# Substitutions in an antibody Fv against a bacterial carrier domain-containing protein

Target, a carrier domain-containing protein: MSVQGVSEIFGRVLRVRDVRAESDFFTLGGDSLLATRVLSAVARDYGVELSFDDFAAAPTPAALAERIASRR

Starting Fv: VH: EVQLVQSGAEVKKPGSSVKVSCKASGGSFSDYAFSWVRQAPGQGLEWMGVIDRLFDLTDYAQKFQGRVTITADESTSTAYMELSSLRSEDTAVYYCARALDPDGITLLAYWGQGTLVTVSS VL: NFMLTQPHSVSESPGKTVTISCTRSSGSISVYWVQWYQQRPGSAPTTVIYRDDERPSGVPDRFSGSIDSSSNSASLTISGLKTEDEADYYCQSSDVSSPEAVFGGGTKLTVL

Structure prediction before any mutation:
């Protein structure tokens, strides 16, 4: 499922290992610029275009994966 | 397979500029970040800066801010690094390196062969 | 800002095992990925380890990477040493606050 895929995207963007389903992107040190890299990767990998507001409301791999699934 | 081929060695006088090229093949050029890293004789690796055309990012190490310009030409799949106001301590091998993933920029996976720039009077 | 500290040199005999350490001065080594690069004399660096412990295609499985949270360090371990392993080795890591690729000072491996 896409939770692991989103976790991997977070890890690539933040340059960290062991991103968990409940890890908060901003708590890990992410910012709005880095969030655009996540959204670009989601568009590329899953074909879903999400807004920053979608991301800010769902800033964990589990929550973002639910948003991706609902839009597919 | 990714290949990065750099321009040939250069000998420069102090105060001049050098522009090193790095032609990429074996992948989508615009999807990946390219960093420039130099190595003075007998010394370690020193990061100079990065260009990431996918996200319109260009950034430089503070040490080189104001003297380095990193650019890219997508039509020729070539990244460039220009260093101005050359001094003898800029004598080094200059490497380009491509990121492993489109989303990340510091996981340097593929390296060019290096370009020796010698600055001498 | 942080630094990565490596021993200046290590040596070992062919067939033996060597470990090269890489200690991070601030921030947790286990949070940010570590890469390892091999540079043979006169050659460009090549990558032997990505993301702490992953080997690129073509890198022998006698090369391995590991992380030790308690000492805030990463290690490159090379078993079954061959004379062709004689090279400089650099660790590299990053911080989310900067696009910089931060390199350790390098370790010269001599195979005697």
């Amino acid at each position: 499922m896409s939770v692991q895929g989103v976790s991997e995207i977070f890890g690539r963007v933040l340059r960290v290992r062991d991103v968990r389903a409940e890890s908060d992107f901003f708590t890990l040190g992410g910012d709005s610029l880095l969030a655009t890299r996540v959204l670009s990767a989601v568009a590329r990998d899953y074909g879903v275009e999400l807004s920053f507001d979608d991301f800010a409301a769902a800033p964990t791999p589990a929550a973002l994966a639910e948003r991706i699934a609902s839009r597919r | 397979e990714v290949q990065l081929v750099q321009s040939g060695a250069e000998v420069k006088k102090p105060g001049s500029s050098v522009k090193v090229s790095c032609k990429a093949s074996g992948g989508s050029f615009s999807d990946y970040a390219f960093s420039w890293v130099r190595q003075a004789p007998g010394q370690g690796l020193e990061w100079m800066g990065v260009i990431d055309r996918l996200f319109d990012l260009t950034d430089y190490a503070q040490k080189f801010q104001g003297r380095v310009t990193i650019t890219a030409d997508e039509s020729t799949s070539t990244a460039y690094m220009e260093l101005s106001s050359l001094r003898s301590e800029d004598t080094a091998v200059y490497y380009c390196a491509r990121a492993l993933d489109p989303d990340g920029i510091t996981l340097l996976a593929y390296w060019g062969q290096g370009t020796l720039v010698t600055v001498s009077s | 800002n942080f630094m990565l500290t490596q021993p200046h040199s290590v040596s070992e005999s062919p067939g033996k095992t060597v470990t090269i350490s890489c200690t991070r001065s601030s921030g947790s080594i286990s949070v940010y990925w570590v890469q390892w690069y091999q540079q043979r004399p006169g050659s460009a660096p090549t990558t032997v380890i990505y993301r702490d412990d992953e080997r690129p295609s073509g890198v022998p499985d006698r090369f391995s990477g590991s992380i030790d949270s308690s000492s805030n360090s990463a290690s490159l371990t090379i078993s079954g040493l061959k004379t062709e392993d004689e090279a400089d080795y650099y660790c590299q890591s990053s911080d989310v606050s900067s696009p910089e690729a931060v390199f350790g000072g390098g370790t010269k491996l001599t195979v005697l």

The site combined helical surface bearing R12, R37 and R44 with a loop containing R15, V16 and R17. Arginine offers a binder a charged, hydrogen-bonding tip as well as a long side chain to lie against.

Target residues have no prefix, while H: and L: mark the binder's heavy and light chains, each numbered sequentially. All structures and binding effects here were computed, and none was measured. Each mutant was made from, and compared with, the best design so far, called the parent sequence.

## H:D101A and L:D52I

Predicted binding was much weaker. In the parent sequence, H:D101 in CDR-H3 lay against R12, and L:D52 in CDR-L2 just reached R17. The mutant could not be placed reliably on the target. Removing acids near arginines probably worsened the charge match, though neither substitution could be blamed individually.

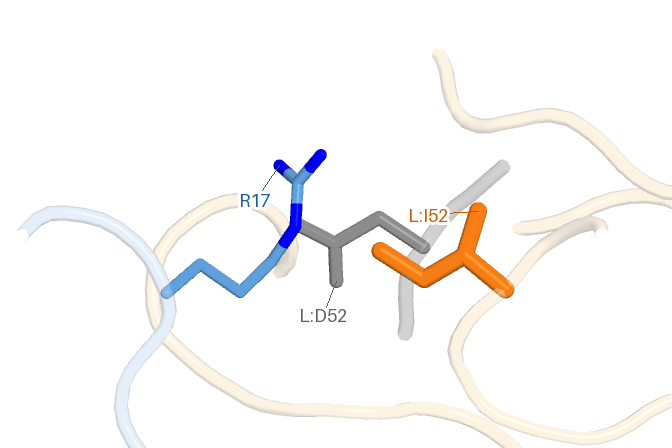
L:D52I near target R17, with the old side chain in gray, the new one in orange and target residues in blue. The close-ups each come from a single predicted structure, whose polar contacts are dashed; the text follows the consensus of the predictions, so the two can differ.

## L:D52K

This substitution gave a predicted loss. The aspartate had only grazed R17, and the mutant's model was too uncertain to show where the lysine went. Reversing the charge beside an arginine plausibly turned a loose attraction into repulsion.

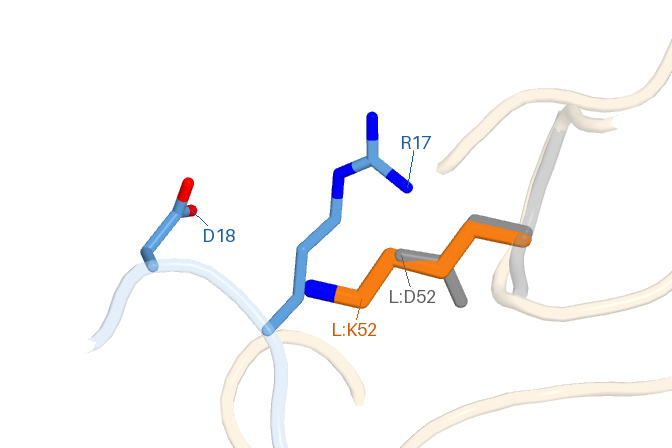
L:D52K laid onto the parent sequence's pose, beside target R17 and D18.

## L:D95W and L:V96Y

A large predicted loss followed these CDR-L3 substitutions. L:V96 had nestled against L14 and G29, its backbone hydrogen-bonded to R15, while L:D95 made only marginal contact with R15. No dependable binding geometry emerged for the mutant. The aromatic rings may have been too bulky so near the target, and the lost charge may also have mattered.

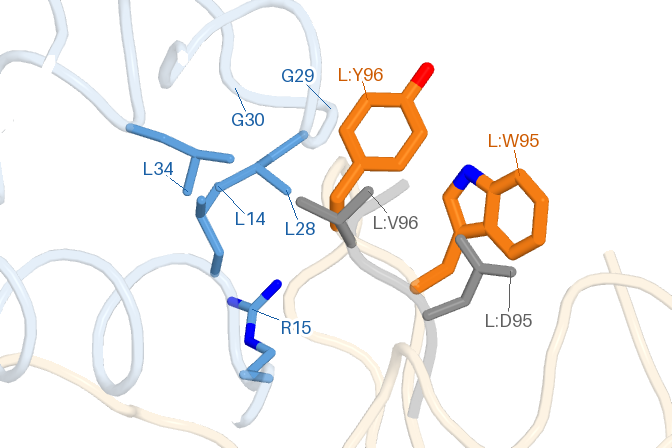
L:D95W and L:V96Y with target L14, R15, G29 and nearby residues.

## L:D95E and L:V96T

Predicted binding was stronger, and this mutant became the parent sequence. L:E95 hydrogen-bonded to R15 through its backbone, where the aspartate had hardly made contact. L:T96 kept valine's contacts with L14, G29 and R15 and added a hydrogen bond to the backbone of L14.

Threonine has nearly the shape of valine but carries a hydroxyl, so it could plausibly fill the same space while satisfying a polar backbone group. Glutamate preserved the negative charge. The gain belonged to the pair, since neither was tested alone.

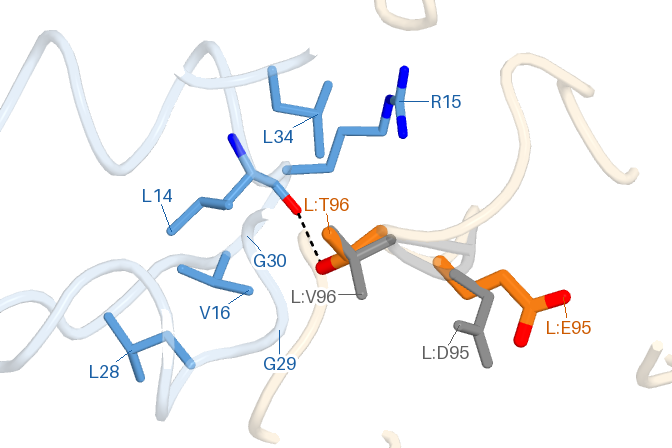
L:D95E and L:V96T with target L14, R15, G29 and nearby residues.

## L:S30F and L:D52N

This mutant was predicted to bind much more weakly. In CDR-L1, L:F30 rested on R17, which the serine had only brushed. However, L:D52 formed a salt bridge with R17 in the new parent sequence, and neutral asparagine left only a glancing contact. Losing that charge was a likely cause, consistent with the other L:D52 mutants, though the phenylalanine may have contributed.

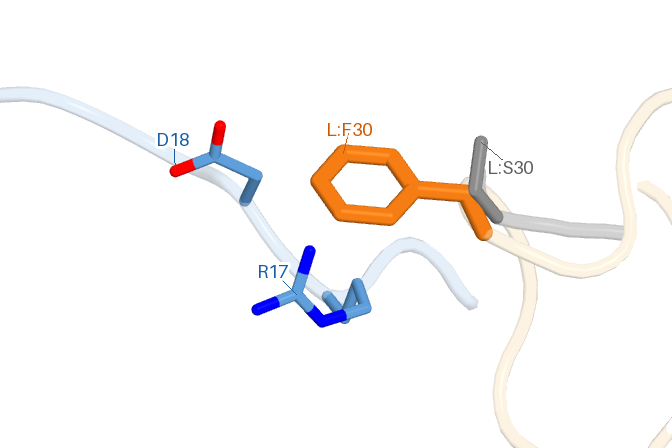
L:S30F beside target R17 and D18.

## L:T96F

The result was a large predicted loss. Threonine had fitted against L14 and G29 and bonded to the L14 backbone, whereas the mutant had no trustworthy placement. Phenylalanine is much larger and has no hydroxyl. Because valine had fitted without a hydroxyl and the tyrosine-containing mutant had also fared badly, bulk seemed the main problem.

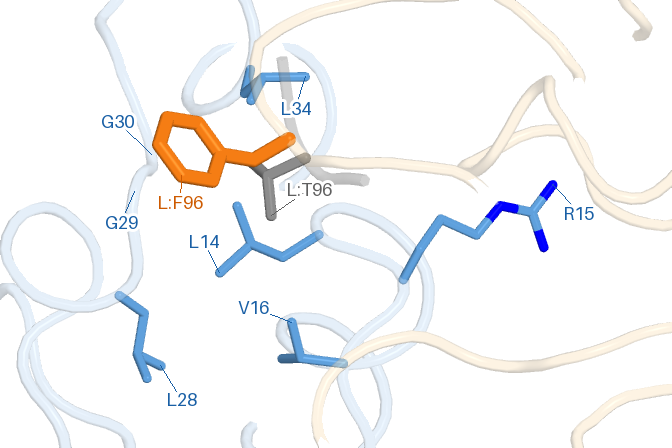
L:T96F among target L14, R15, L28, G29 and L34.

## L:S30D

Predicted binding was essentially unchanged, so the parent sequence kept its serine. Slight contact with R17 became a hydrogen bond, but one made by the backbone of L:D30, and no salt bridge appeared. An acid merely placed near this arginine apparently added little.

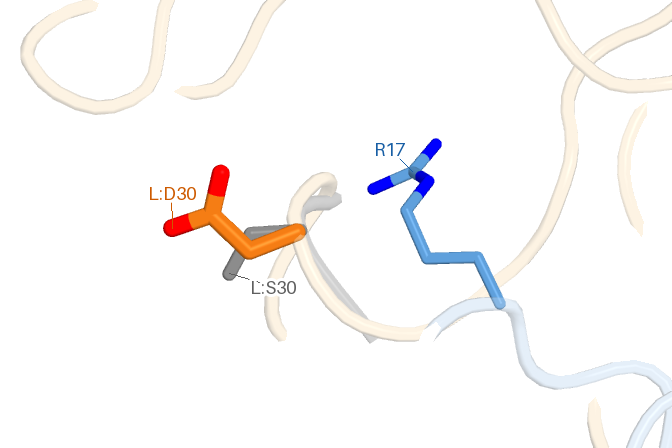
L:S30D beside target R17.

## H:G104E

This substitution brought a predicted gain and was carried forward with L:D95E and L:V96T. The CDR-H3 glycine had scarcely met R12, whereas glutamate lay against it. Elsewhere, H:I105 came into contact with R37, and L:R51 with R12.

Glutamate supplied side-chain surface and negative charge in a positive neighborhood, although it formed no modelled salt bridge. Replacing a flexible glycine may also have steadied the loop.

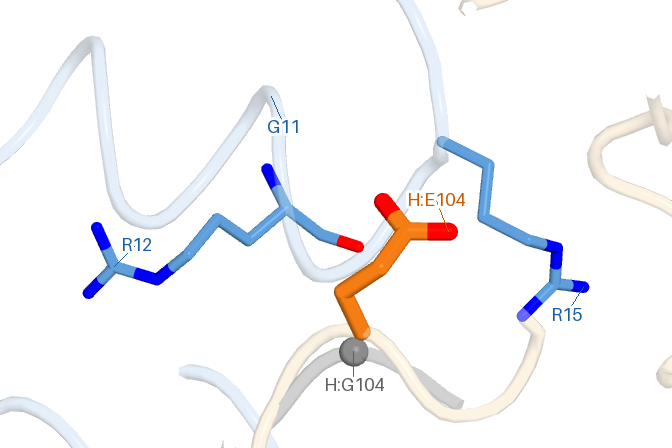
H:G104E with target G11, R12 and R15.

## H:D52A

Predicted binding became far weaker. H:D52 in CDR-H2 had formed a salt bridge with R37, and alanine found no lasting contact. H:F55 also lost touch with S40, H:I105 with R37, and L:R51 with R12. Such widespread effects from a single substitution suggested that the salt bridge helped position the Fv on the helices.

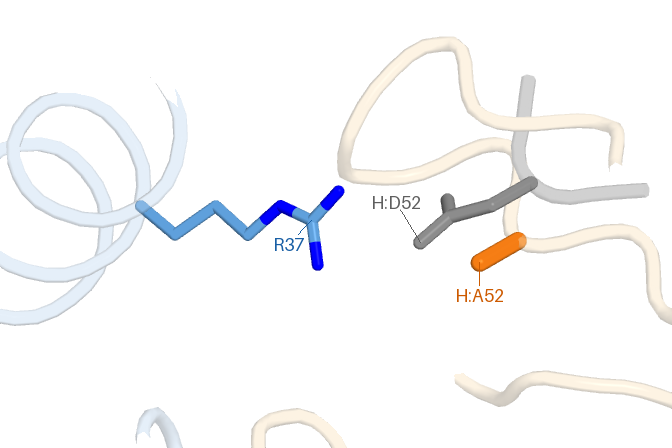
H:D52A facing target R37.

## H:I105F

The mutant showed a predicted loss. Phenylalanine lay against R37, as isoleucine had. H:E104 gained a salt bridge with R15, H:D101 met R12 and L:Y32 met R15, while L:R51 parted from R12 and L:T96 from G29. The larger ring may have shifted the fit, but these mixed changes did not clearly explain the outcome.

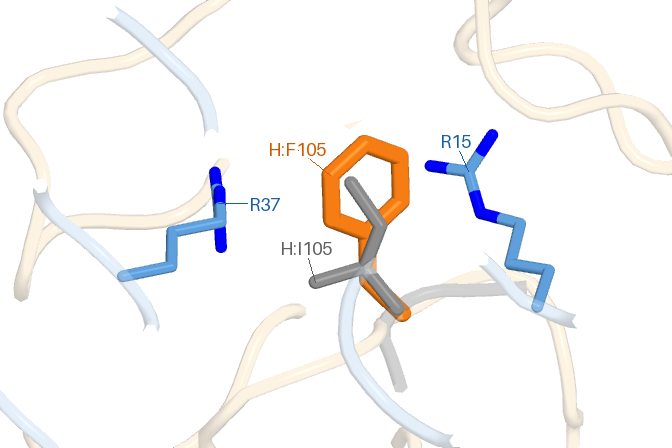
H:I105F with target R15 and R37.

## H:I105D and L:R51K

Together, these substitutions weakened predicted binding. H:D105 traded isoleucine's packing against R37 for salt bridges with R15 and R37. L:R51 had leaned on R12 despite their like charges, but lysine made no consistent contact, and H:T106 came away from R15.

The new salt bridges may not have repaid the lost packing and the cost of stripping water from a carboxylate. Either substitution could have been responsible.

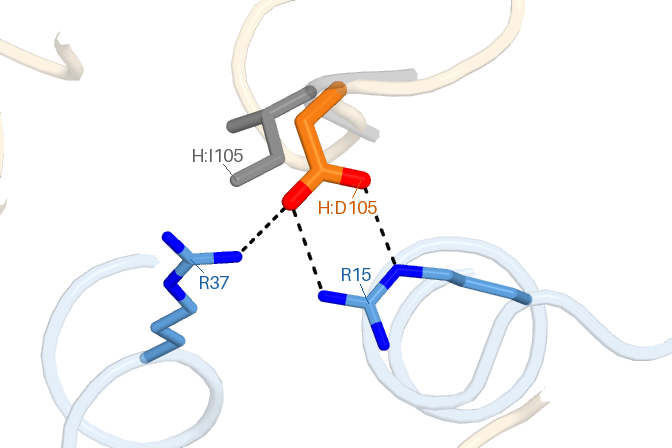
H:I105D with target R15 and R37.

## H:D103P and H:T106P

The predicted loss was large. H:D103 had lain along R12 and formed salt bridges with R12 and R44, whereas proline touched V13 instead. H:P106 retained threonine's contact with R15. H:D101 and H:P102 picked up R12 and R44, respectively, and L:T96 lost G29. The missing salt bridges were a likely cause, although the prolines could also have strained CDR-H3.

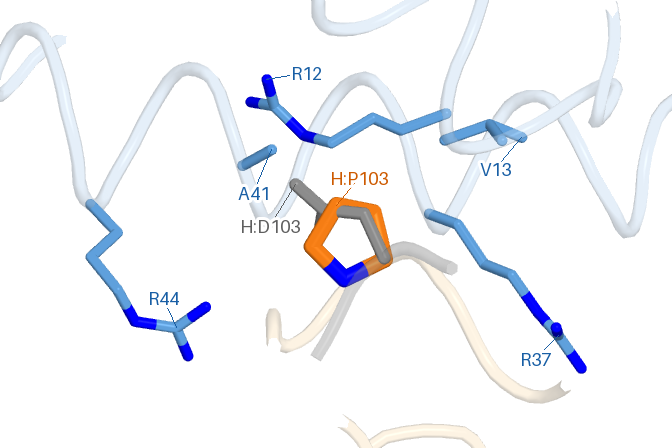
H:D103P among target R12, V13, R37, A41 and R44.

## H:D103W and H:I105W

Binding was predicted to be much weaker. H:W103 spread across R12, V13 and A41 but gave up aspartate's salt bridges, while H:W105 stayed against R37. Salt bridges appeared between H:D31 and R44 and between H:E104 and R15, and L:T96 again lost G29.

As with proline, nonpolar contact seemed a poor replacement for the charge of H:D103. H:W105 may have shared the blame, given the H:I105F result.

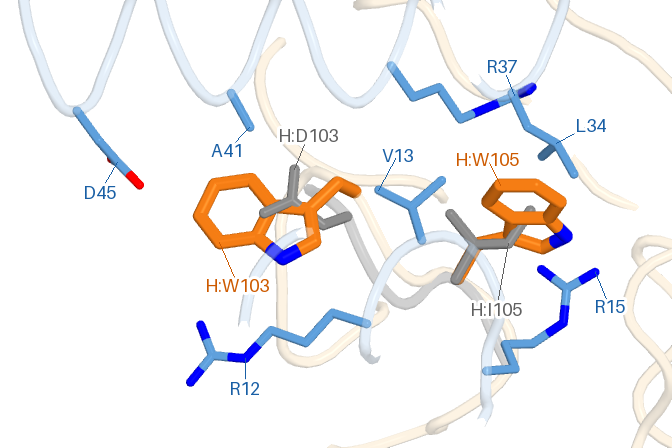
H:D103W and H:I105W with target R12, V13, R15, R37 and A41.

## H:D101E and L:Y32M

This pair produced a large predicted loss. H:E101 settled against R12, which the shorter aspartate only skimmed in this parent sequence. L:M32 kept tyrosine's contact with V16 and its backbone hydrogen bond to R17, and also reached R15. L:S94 gained a hydrogen bond to R15 as well. The contacts therefore offered no explanation for the loss.

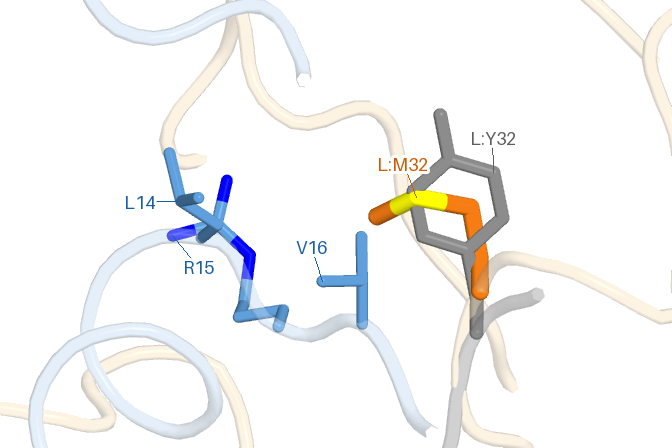
L:Y32M beside target L14, R15 and V16.

## L:Y32W and L:S98D

Predicted binding was weaker. L:W32 lay against R15, whereas tyrosine had lain against V16, and the backbone bond to R17 survived. L:D98 kept serine's backbone bond to R15 without adding a salt bridge. Tyrosine may have suited this loop best, but the V16 contact could not be the whole story, since methionine had kept it. Neither L:Y32 substitution was tested alone.

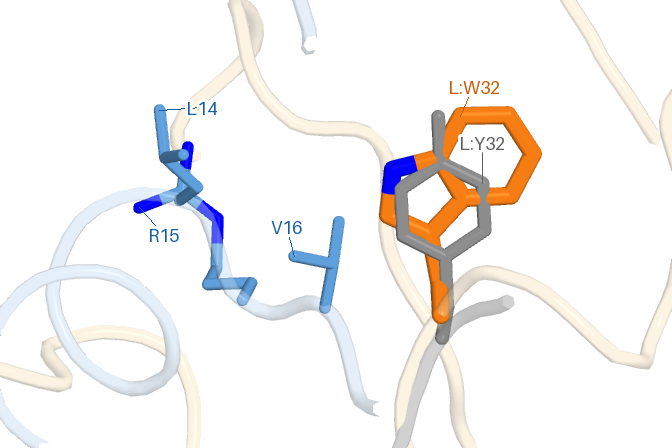
L:Y32W beside target L14, R15 and V16.

## H:F55Y and L:W33Y

These aromatic swaps made predicted binding far weaker. H:Y55 preserved phenylalanine's contacts with R37 and S40. The framework residue L:W33 had covered R15, V16 and R17 and hydrogen-bonded to the V16 backbone. Tyrosine lost both that bond and the R15 contact. This pointed to tryptophan's broad ring and NH donor as important, though a cost from H:F55Y could not be excluded.

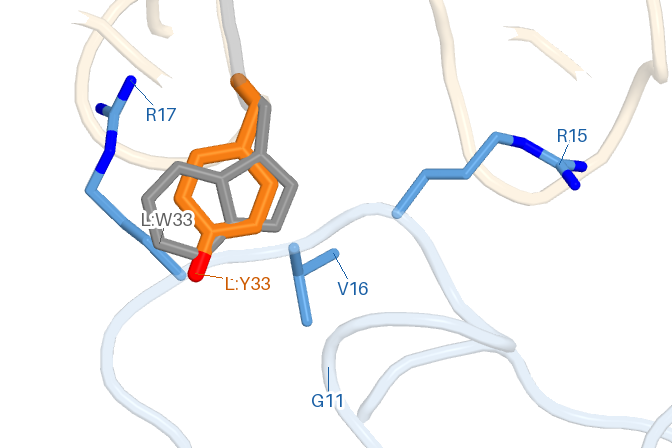
L:W33Y with target G11, R15, V16 and R17.

## The design with H:G104E, L:D95E and L:V96T

Best sequence overall: VH: EVQLVQSGAEVKKPGSSVKVSCKASGGSFSDYAFSWVRQAPGQGLEWMGVIDRLFDLTDYAQKFQGRVTITADESTSTAYMELSSLRSEDTAVYYCARALDPDEITLLAYWGQGTLVTVSS VL: NFMLTQPHSVSESPGKTVTISCTRSSGSISVYWVQWYQQRPGSAPTTVIYRDDERPSGVPDRFSGSIDSSSNSASLTISGLKTEDEADYYCQSSETSSPEAVFGGGTKLTVL

With these substitutions, predicted binding was much stronger than for the starting Fv, and the interface was modelled with confidence.

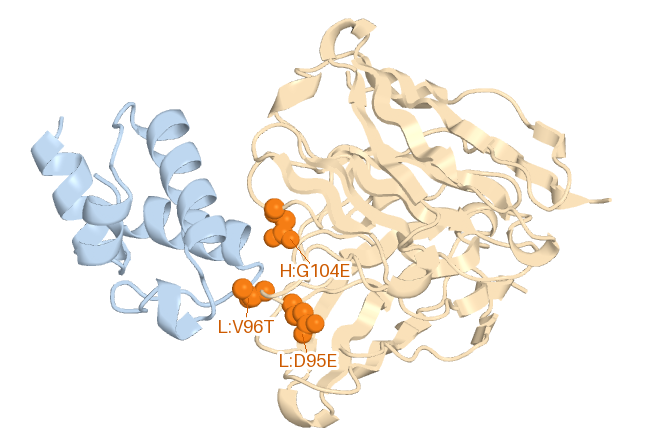
The final complex, with the target in pale blue, the binder in pale orange and the H:G104E, L:D95E and L:V96T side chains as orange spheres.

## What this target wanted from a binder

The predictions favored acids at particular places: H:D52 opposite R37, H:D103 bridging R12 and R44, and L:D52 beside R17. Around these, they favored glutamate over glycine at H:104, isoleucine at H:105 against R37, and a small, branched hydrogen-bond donor at L:96, together with L:E95.

Aromatic residues supplied packing in the best model, with H:F55 on R37 and S40, L:Y32 on V16, and L:W33 across R15 to R17. The binder's backbone also held that loop, with CDR-L1 bonding to R17 and CDR-L3 to R15.

The predictions argued against neutralizing or reversing the salt-bridging acids and against aromatic bulk at L:96 or H:105. On the evidence of paired substitutions only, they also discouraged replacing L:Y32 or L:W33 and adding prolines to CDR-H3. Even on this arginine-rich surface, extra acids and extra contacts did not reliably bring a predicted gain. The favored substitutions added to the interface while leaving its salt bridges intact.